Mutational analysis of a minibinder against a TIGR03067 domain-containing protein

The binder covered a surface of largely hydrophobic strands and adjoining loops on its target, the TIGR03067 domain-containing protein of Singulisphaera acidiphila. The loops contributed tyrosines, glycines and charged side chains. All structures and binding effects described here were computed, and none was measured.

Target sequence: MRRYVVAILMACASLSADAPKEGASDADKAKIQGGWFTSSSQIDGGSVEVYLTEPDLIFENNELVLYGMRLGRYTLNASKTPKTMDWIIDRGYGKGTTAGIYTIKDDVLTICLAGAPGLPRPDSFTSKKGSKRQLFVYKRKL

Starting binder, 66 residues: MALAVFLFALARALSLMDEGDPDPDPDEIAEEVMEEFGIDPDAGDDLREQAADLVESLKNKRRKNQ

The two are predicted to dock like this:
Amino acid sequence: MRRYVVAILMACASLSADAPKEGASDADKAKIQGGWFTSSSQIDGGSVEVYLTEPDLIFENNELVLYGMRLGRYTLNASKTPKTMDWIIDRGYGKGTTAGIYTIKDDVLTICLAGAPGLPRPDSFTSKKGSKRQLFVYKRKL
Amino acid sequence: MALAVFLFALARALSLMDEGDPDPDPDEIAEEVMEEFGIDPDAGDDLREQAADLVESLKNKRRKNQ
Repeated sequence: MRRYVVAILMACASLSADAPKEGASDADKAKIQGGWFTSSSQIDGGSVEVYLTEPDLIFENNELVLYGMRLGRYTLNASKTPKTMDWIIDRGYGKGTTAGIYTIKDDVLTICLAGAPGLPRPDSFTSKKGSKRQLFVYKRKL
Repeated sequence: MALAVFLFALARALSLMDEGDPDPDPDEIAEEVMEEFGIDPDAGDDLREQAADLVESLKNKRRKNQ
């Protein structure tokens, strides 16, 4: 049962290479779609470990979904340095727009968010004590 | 802190369910989260609601996987 291997869409990478790109933001948006496992998280200098057997963060088009619950929307701008990402959370703890930065390389997505709406966008991928920043490293697979 | 708070609550709920509690009390989970992150209990209503939604979502996922 668990021996079945899906081998399919990687062979269609050539299709993707032929498609015109609308911009760097559209390319990164395509790269982040789907599910990601939290590899590490740091909040204001403290580490939080969560061990999950399935992806905990899912990007579905413009939407953020966490473990089956829709949190809100996101936007990104790959033309900035660092690249920027905003999380627009429309319910629950942390409602509002939280400013952040991201980088994606290979199968690793790193996101650093301000601690709360209204706080300054991070200028680096750090979360030292006193910064109030949220720093997450995501991977496609464990 | 929205995602960090949520991840901590998720980890706690999963731990309780793995220990044999199929319906963890979301108010207790929210209280633990508020202590961990220093959140004023009077400002915790959104977190309590979020914890309740979380527990329900986890119960549905486990039911579906049965």

In the starting model, binder helix 1 lay against target Ile43, Leu66, Trp87 and Phe136, while the binder's N-terminal backbone hydrogen-bonded to target Gln134. Helix 3 ran across target Tyr93, Met69 and Tyr67 and formed salt bridges with target Arg91 and Glu54.

(1) The A43H+L54I variant was predicted to bind better than the starting design. In helix 3, His43 reached target Tyr93, where alanine had made no lasting contact, and Ile54 rested on target Met69 as leucine had. The added contact with an aromatic ring may have helped, although the mutations were not tested separately. Both were carried forward as the running best.

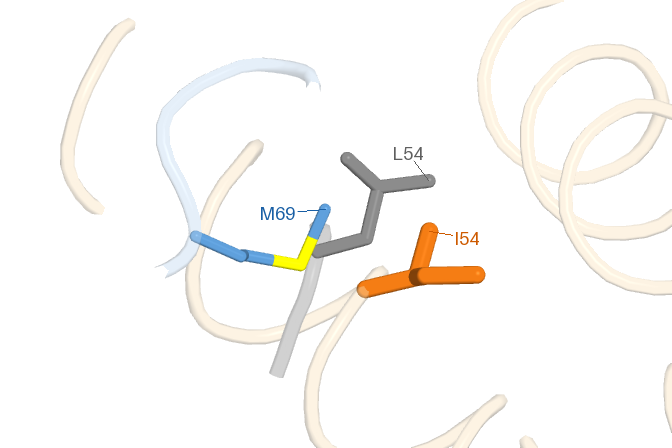
L54I beside target Met69, with the old side chain in gray, the new one in orange and the target in blue. Here and below, any dashes link polar atoms that lie close in one sampled model; the discussion ignores those that don't recur across predictions.

(2) Applied to the running best, M1N+Q50F was predicted to be detrimental to binding. Binder Met1 had touched target Asp44 and shared a backbone hydrogen bond with target Gly115, while Gln50 in helix 3 had only grazed target Gly92 and Tyr93. The variant could not be placed reliably on the target, so no contacts explained the decline. It was discarded.

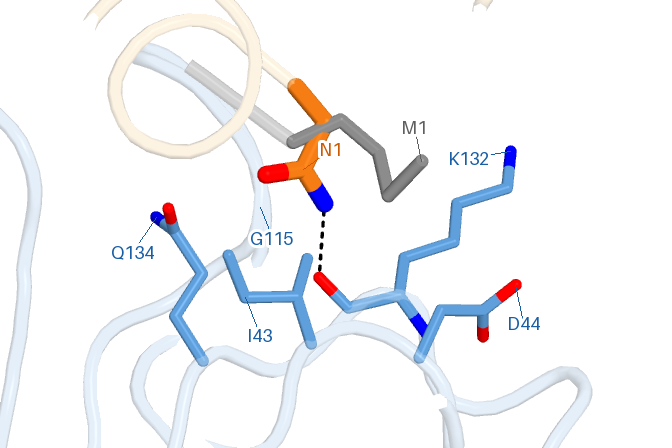
M1N with target Ile43, Asp44, Gly115, Lys132 and Gln134.

(3) With L3M+A4K, the binder was expected to engage the target more readily. At the start of helix 1, Met3 kept leucine's contact with target Phe136 and extended to target Ile43, Leu66 and Trp87. Binder Lys4 lay against target Ile43, as alanine had. The flexible methionine plausibly filled this hydrophobic patch more fully, though its share of the gain was unresolved. Both mutations were kept.

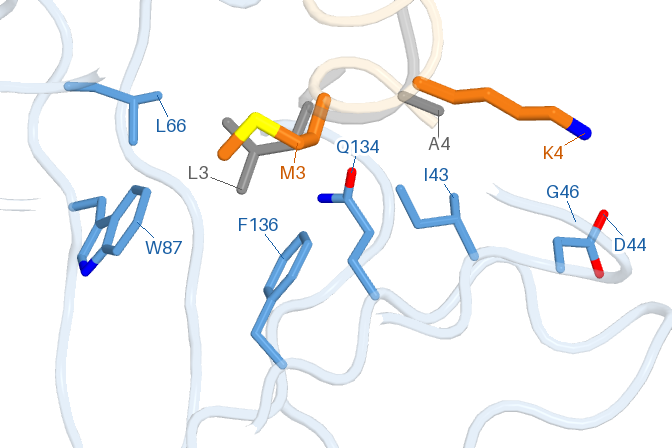
L3M+A4K with target residues including Ile43, Leu66, Trp87 and Phe136.

(4) Next came M3I+L14K, which improved modelled binding. Binder Ile3 gave up target Ile43 but retained target Leu66, Trp87 and Phe136, and the backbone at binder positions 2 and 4 gained hydrogen bonds to target Gln134. Farther along helix 1, Leu14 had only brushed target Val50, whereas Lys14 lay against target Leu52, presumably using the hydrocarbon part of its side chain. The pair joined the running best.

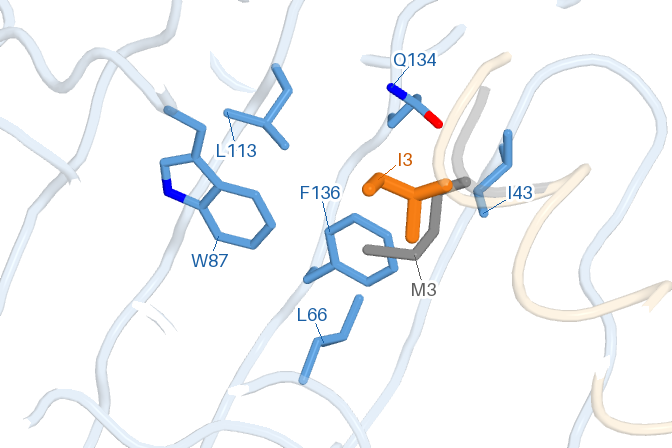
M3I among target Ile43, Leu66, Trp87, Leu113, Gln134 and Phe136.

(5) For K61I+K64R, the prediction was better binding. Near the end of helix 3, Lys61 had formed a salt bridge with target Glu54, and Lys64 had lacked a stable partner. In the variant, binder Arg64 took over the bridge while Ile61 packed against the same glutamate. The arrangement appeared to add packing without sacrificing the charge pair, and both mutations were retained.

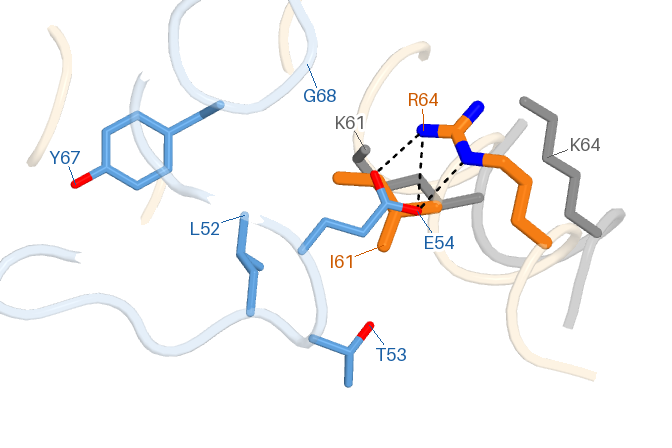
K61I+K64R near target Leu52, Thr53, Glu54 and Tyr67.

(6) The K4A+K14A variant was predicted to bind worse than the running best. Binder Ala4 still touched target Ile43 but lost the backbone hydrogen bond to target Gln134, and binder Ala14 no longer reached target Leu52. A methyl group was probably too short at one or both of these helix 1 sites. The lysines stayed.

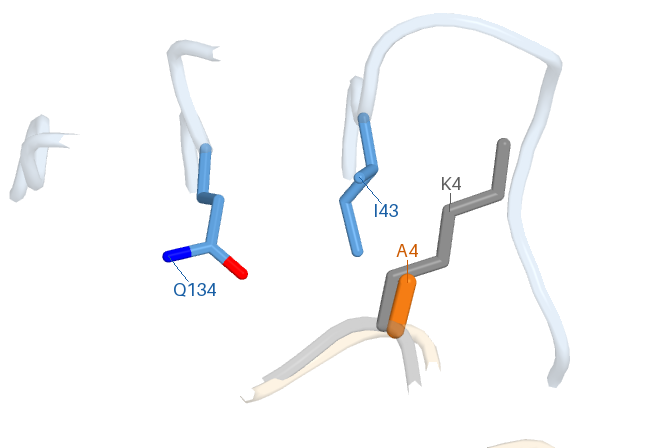
K4A beside target Ile43 and Gln134.

(7) In this binder, A2N+D53G was predicted to be beneficial. Binder Asn2 lost alanine's backbone hydrogen bond to target Gly115, and Gly53 in helix 3 gave up packing on target Met69 and a salt bridge with target Arg91. These losses did not explain the gain. However, binder Met1 moved from target Ile43, Asp44 and Lys132 to target Leu66, Leu71 and Ile89, a more hydrophobic setting that may have suited it. Both mutations were carried forward.

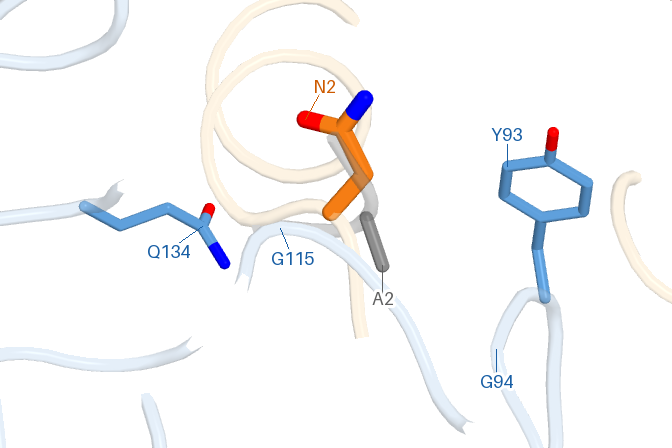
A2N with target Tyr93, Gly94, Gly115 and Gln134.

(8) With K14E+I39A, the binder was expected to bind far less readily. Binder Glu14 kept target Val50 but lost target Leu52. In the binder loop, Ala39 scarcely reached target Tyr93, against which isoleucine had packed. Reduced nonpolar coverage at separate parts of the interface could account for the large decline, and the variant was dropped.

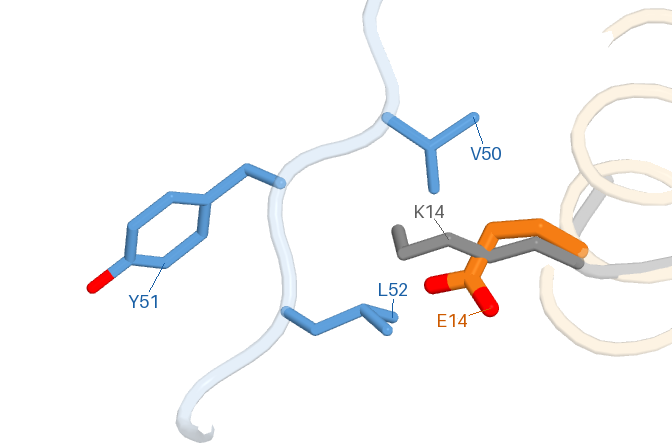
K14E beside target Val50, Tyr51 and Leu52.

(9) The next pair, E49W+Q50Y, worsened computed binding. In helix 3, Tyr50 reproduced glutamine's contacts with target Gly92 and Tyr93. Binder Trp49 added packing on target Met69 but forfeited glutamate's hydrogen bond to the target Gly92 backbone and its salt bridge with target Lys95. Aromatic bulk seemed a poor exchange for those polar interactions, and neither mutation was kept.

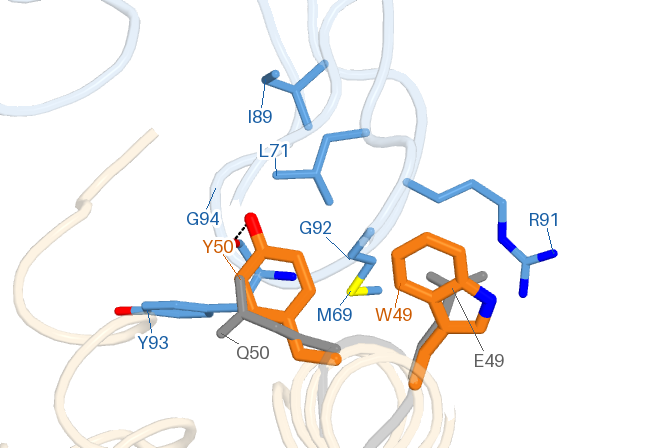
E49W+Q50Y with target residues including Met69, Arg91, Gly92 and Tyr93.

(10) For F6W+E49D, the prediction was worse binding. In helix 1, Trp6 retained target Leu66, Tyr67 and Met69 but missed target Leu71, which phenylalanine had reached. Binder Asp49 paired with target Arg91 instead of Lys95, and binder Asp46 lost its hold on target Tyr93. Preserving aromatic character and charge was apparently insufficient when side-chain shape changed. The running best stood.

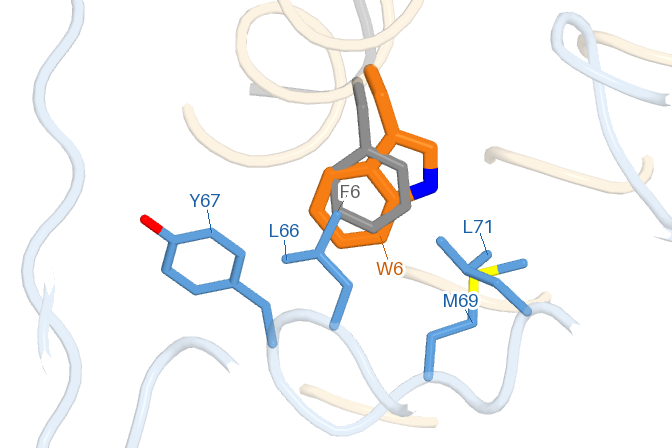
F6W among target Leu66, Tyr67, Met69 and Leu71.

(11) The D46L+S57V variant was predicted to bind less well. In helix 3, Leu46 preserved aspartate's contacts with target Gly92 and Tyr93 but could not form its salt bridge with target Lys95. Binder Val57 gained target Met69 while losing serine's hydrogen bond to the target Tyr67 backbone. The missing charge, the branched side chain at position 57, or both may have been responsible. The pair was set aside.

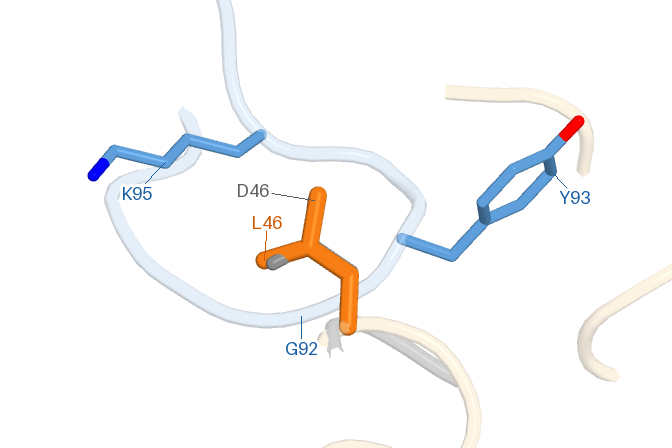
D46L beside target Gly92, Tyr93 and Lys95.

(12) Applied to the running best, G53A+S57P was predicted to be strongly detrimental. Binder Gly53 had lightly touched target Met69 and Arg91, and binder Ser57 had sat against target Tyr67 and Gly68. No dependable model of the new complex emerged. Proline lacks a backbone amide hydrogen and may have distorted helix 3, but there were no contacts to confirm this. Neither mutation was adopted.

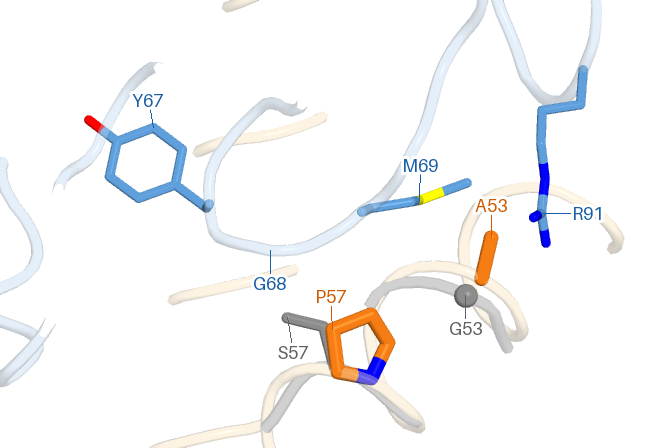
G53A+S57P overlaid on the earlier design's pose, with target Tyr67, Gly68, Met69 and Arg91.

(13) With E49S+S57F, the binder was expected to engage the target much less readily. Binder Ser49 maintained none of glutamate's contacts with target Arg91, Gly92 and Lys95. Binder Phe57 spread onto target Leu52 and Glu54 but lost the hydrogen bond to target Tyr67. Binder Phe6 also left target Leu71, and binder Asp46 left target Tyr93, suggesting a wider change in fit. The variant was discarded.

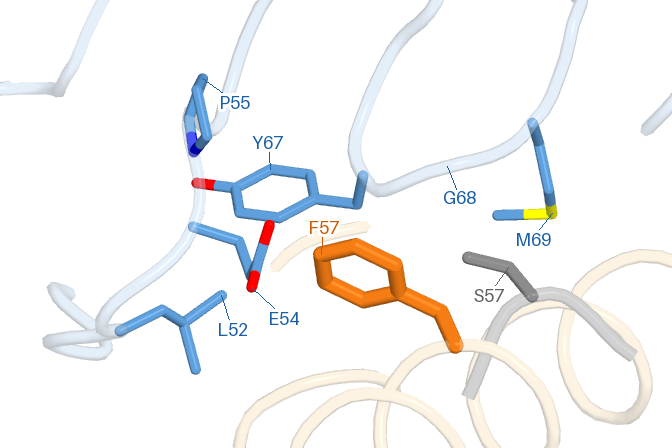
S57F with target residues including Leu52, Glu54, Tyr67 and Gly68.

(14) Then came M1F+K4H, which left modelled binding about the same. Binder Phe1 occupied methionine's hydrophobic site and added target Trp87, while binder His4 kept target Ile43 and hydrogen-bonded to the target Gly46 backbone. Binder Ile3, however, lost its packing on target Trp87 and Gln134. The gains and losses may have cancelled, and the running best was unchanged.

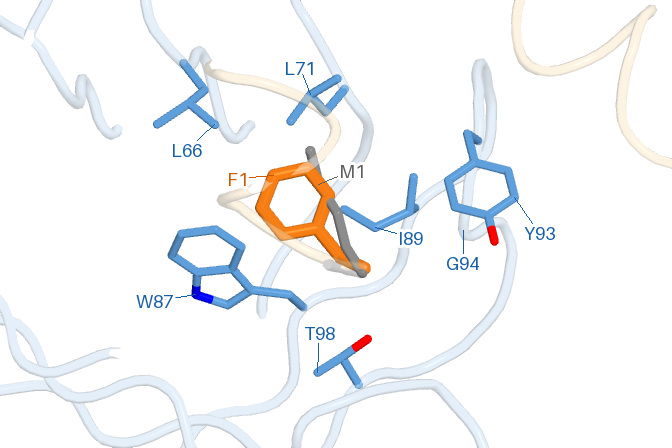
M1F among target residues including Leu66, Leu71, Trp87 and Ile89.

(15) For S57I+R64K, the prediction was far worse binding. Binder Lys64 preserved the salt bridge with target Glu54. Binder Ile57 exchanged serine's hydrogen bond for packing on target Tyr67 and Met69, while binder Phe6 lost target Leu71 and binder Asp46 lost its backbone hydrogen bond to target Tyr93. Crowding at position 57 was a plausible cause, although an effect of losing arginine could not be excluded. The pair was dropped.

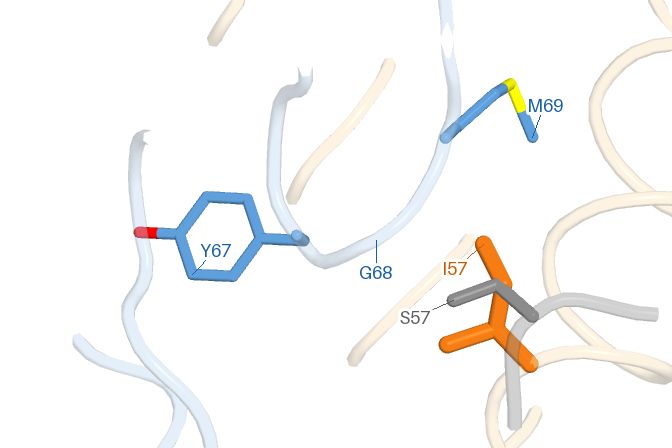
S57I beside target Tyr67, Gly68 and Met69.

(16) The I3Y+E49D variant was predicted to bind more weakly. Binder Tyr3 kept target Trp87 and Phe136, added target Ile43 and Leu66, and hydrogen-bonded to target Tyr138, but binder Met1 lost target Leu66 and Ile89. Binder Asp49 again paired with target Arg91 in place of Lys95. The tyrosine may have competed with methionine for space, or the shorter acid may have fitted less well. Neither was retained.

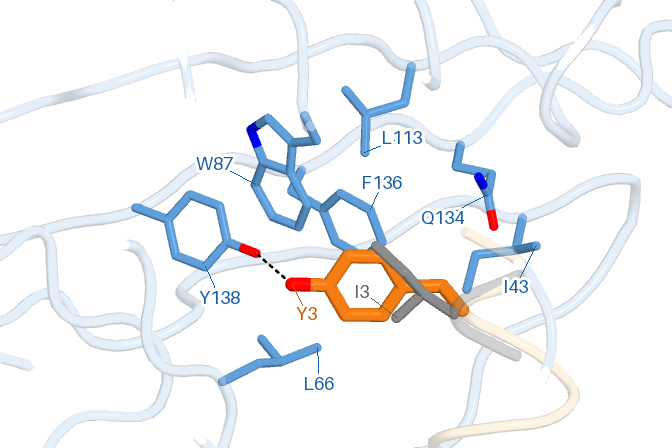
I3Y with target residues including Ile43, Leu66, Trp87, Phe136 and Tyr138.

(17) In this binder, V5P+S57A was predicted to be neutral. Pro5 touched target Tyr93 as valine had, near the start of helix 1, where proline is generally easier to accommodate. Binder Ala57 lost the hydrogen bond to target Tyr67 and rested on target Gly68 and Met69. Unless proline compensated, this suggested that small size mattered more than the hydroxyl at position 57. The running best was not replaced.

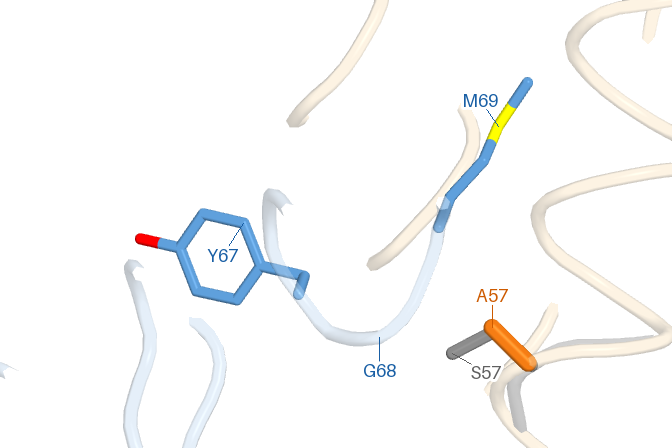
S57A beside target Tyr67, Gly68 and Met69.

(18) With K4R+L10A, the binder was expected to bind far less readily. Binder Arg4 kept target Ile43 and added a hydrogen bond to the target Asp44 backbone. In mid-helix 1, Ala10 retained target Val50 but lost leucine's contact with target Tyr67, and binder Lys14 separated from target Leu52. Thinner hydrophobic packing probably outweighed the new hydrogen bond, and the variant was discarded.

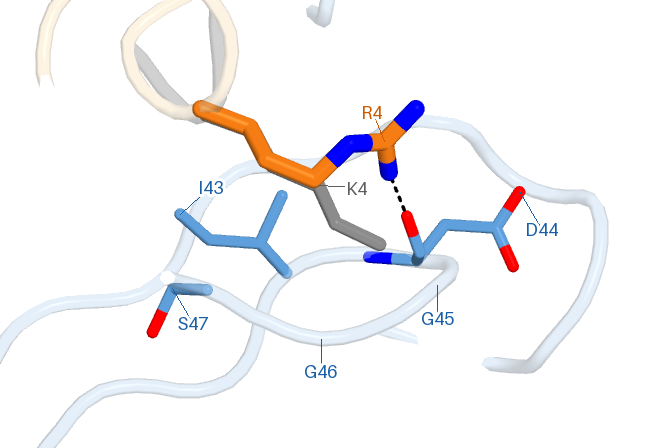
K4R with target Ile43, Asp44, Gly45, Gly46 and Ser47.

The best design overall was variant 7, which carried A2N+L3I+A4K+L14K+A43H+D53G+L54I+K61I+K64R relative to the start. It was predicted to bind far better than the starting design, and its interface was modelled with confidence.

Final binder: MNIKVFLFALARAKSLMDEGDPDPDPDEIAEEVMEEFGIDPDHGDDLREQAAGIVESLKNIRRRNQ

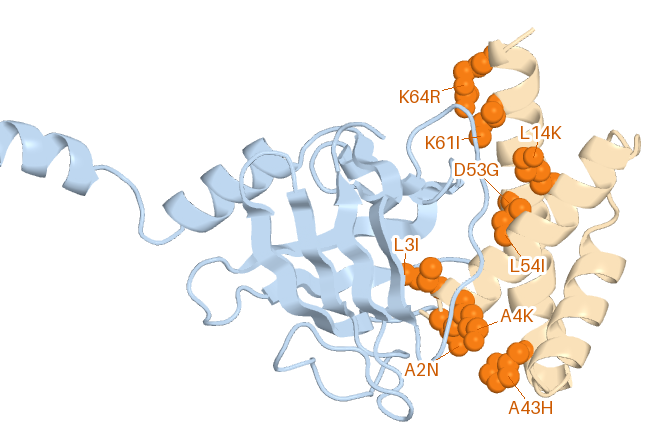
The whole final complex, with the target in pale blue, the binder in pale orange and the side chains that differ from the start as orange spheres.

Because mutations came in pairs, preferences at single positions remained inferences. At the N-terminus and along helix 1, the predictions favored well-fitted hydrophobic side chains: binder Met1 on target Leu66, Leu71 and Ile89, binder Ile3 on target Trp87 and Phe136, and binder Phe6 and Leu10 around target Tyr67. They also favored the reach of binder Lys4 and Lys14 toward target Ile43 and Leu52, respectively, although phenylalanine at position 1 with histidine at position 4 was tolerated.

In the loop and helix 3, the predictions favored covering target Tyr93 with binder Ile39, His43, Leu47 and Gln50, and presenting the acidic binder Asp46 and Glu49 to target Lys95. Binder Ile61 and Arg64 suited target Glu54, and binder position 57 called for serine or alanine against target Gly68. The changes to avoid, according to the predictions, were branched or bulky residues or proline at binder position 57, alanine at positions 10, 14 or 39, and replacement of the acids at 46 and 49, even when the variant gained contacts elsewhere.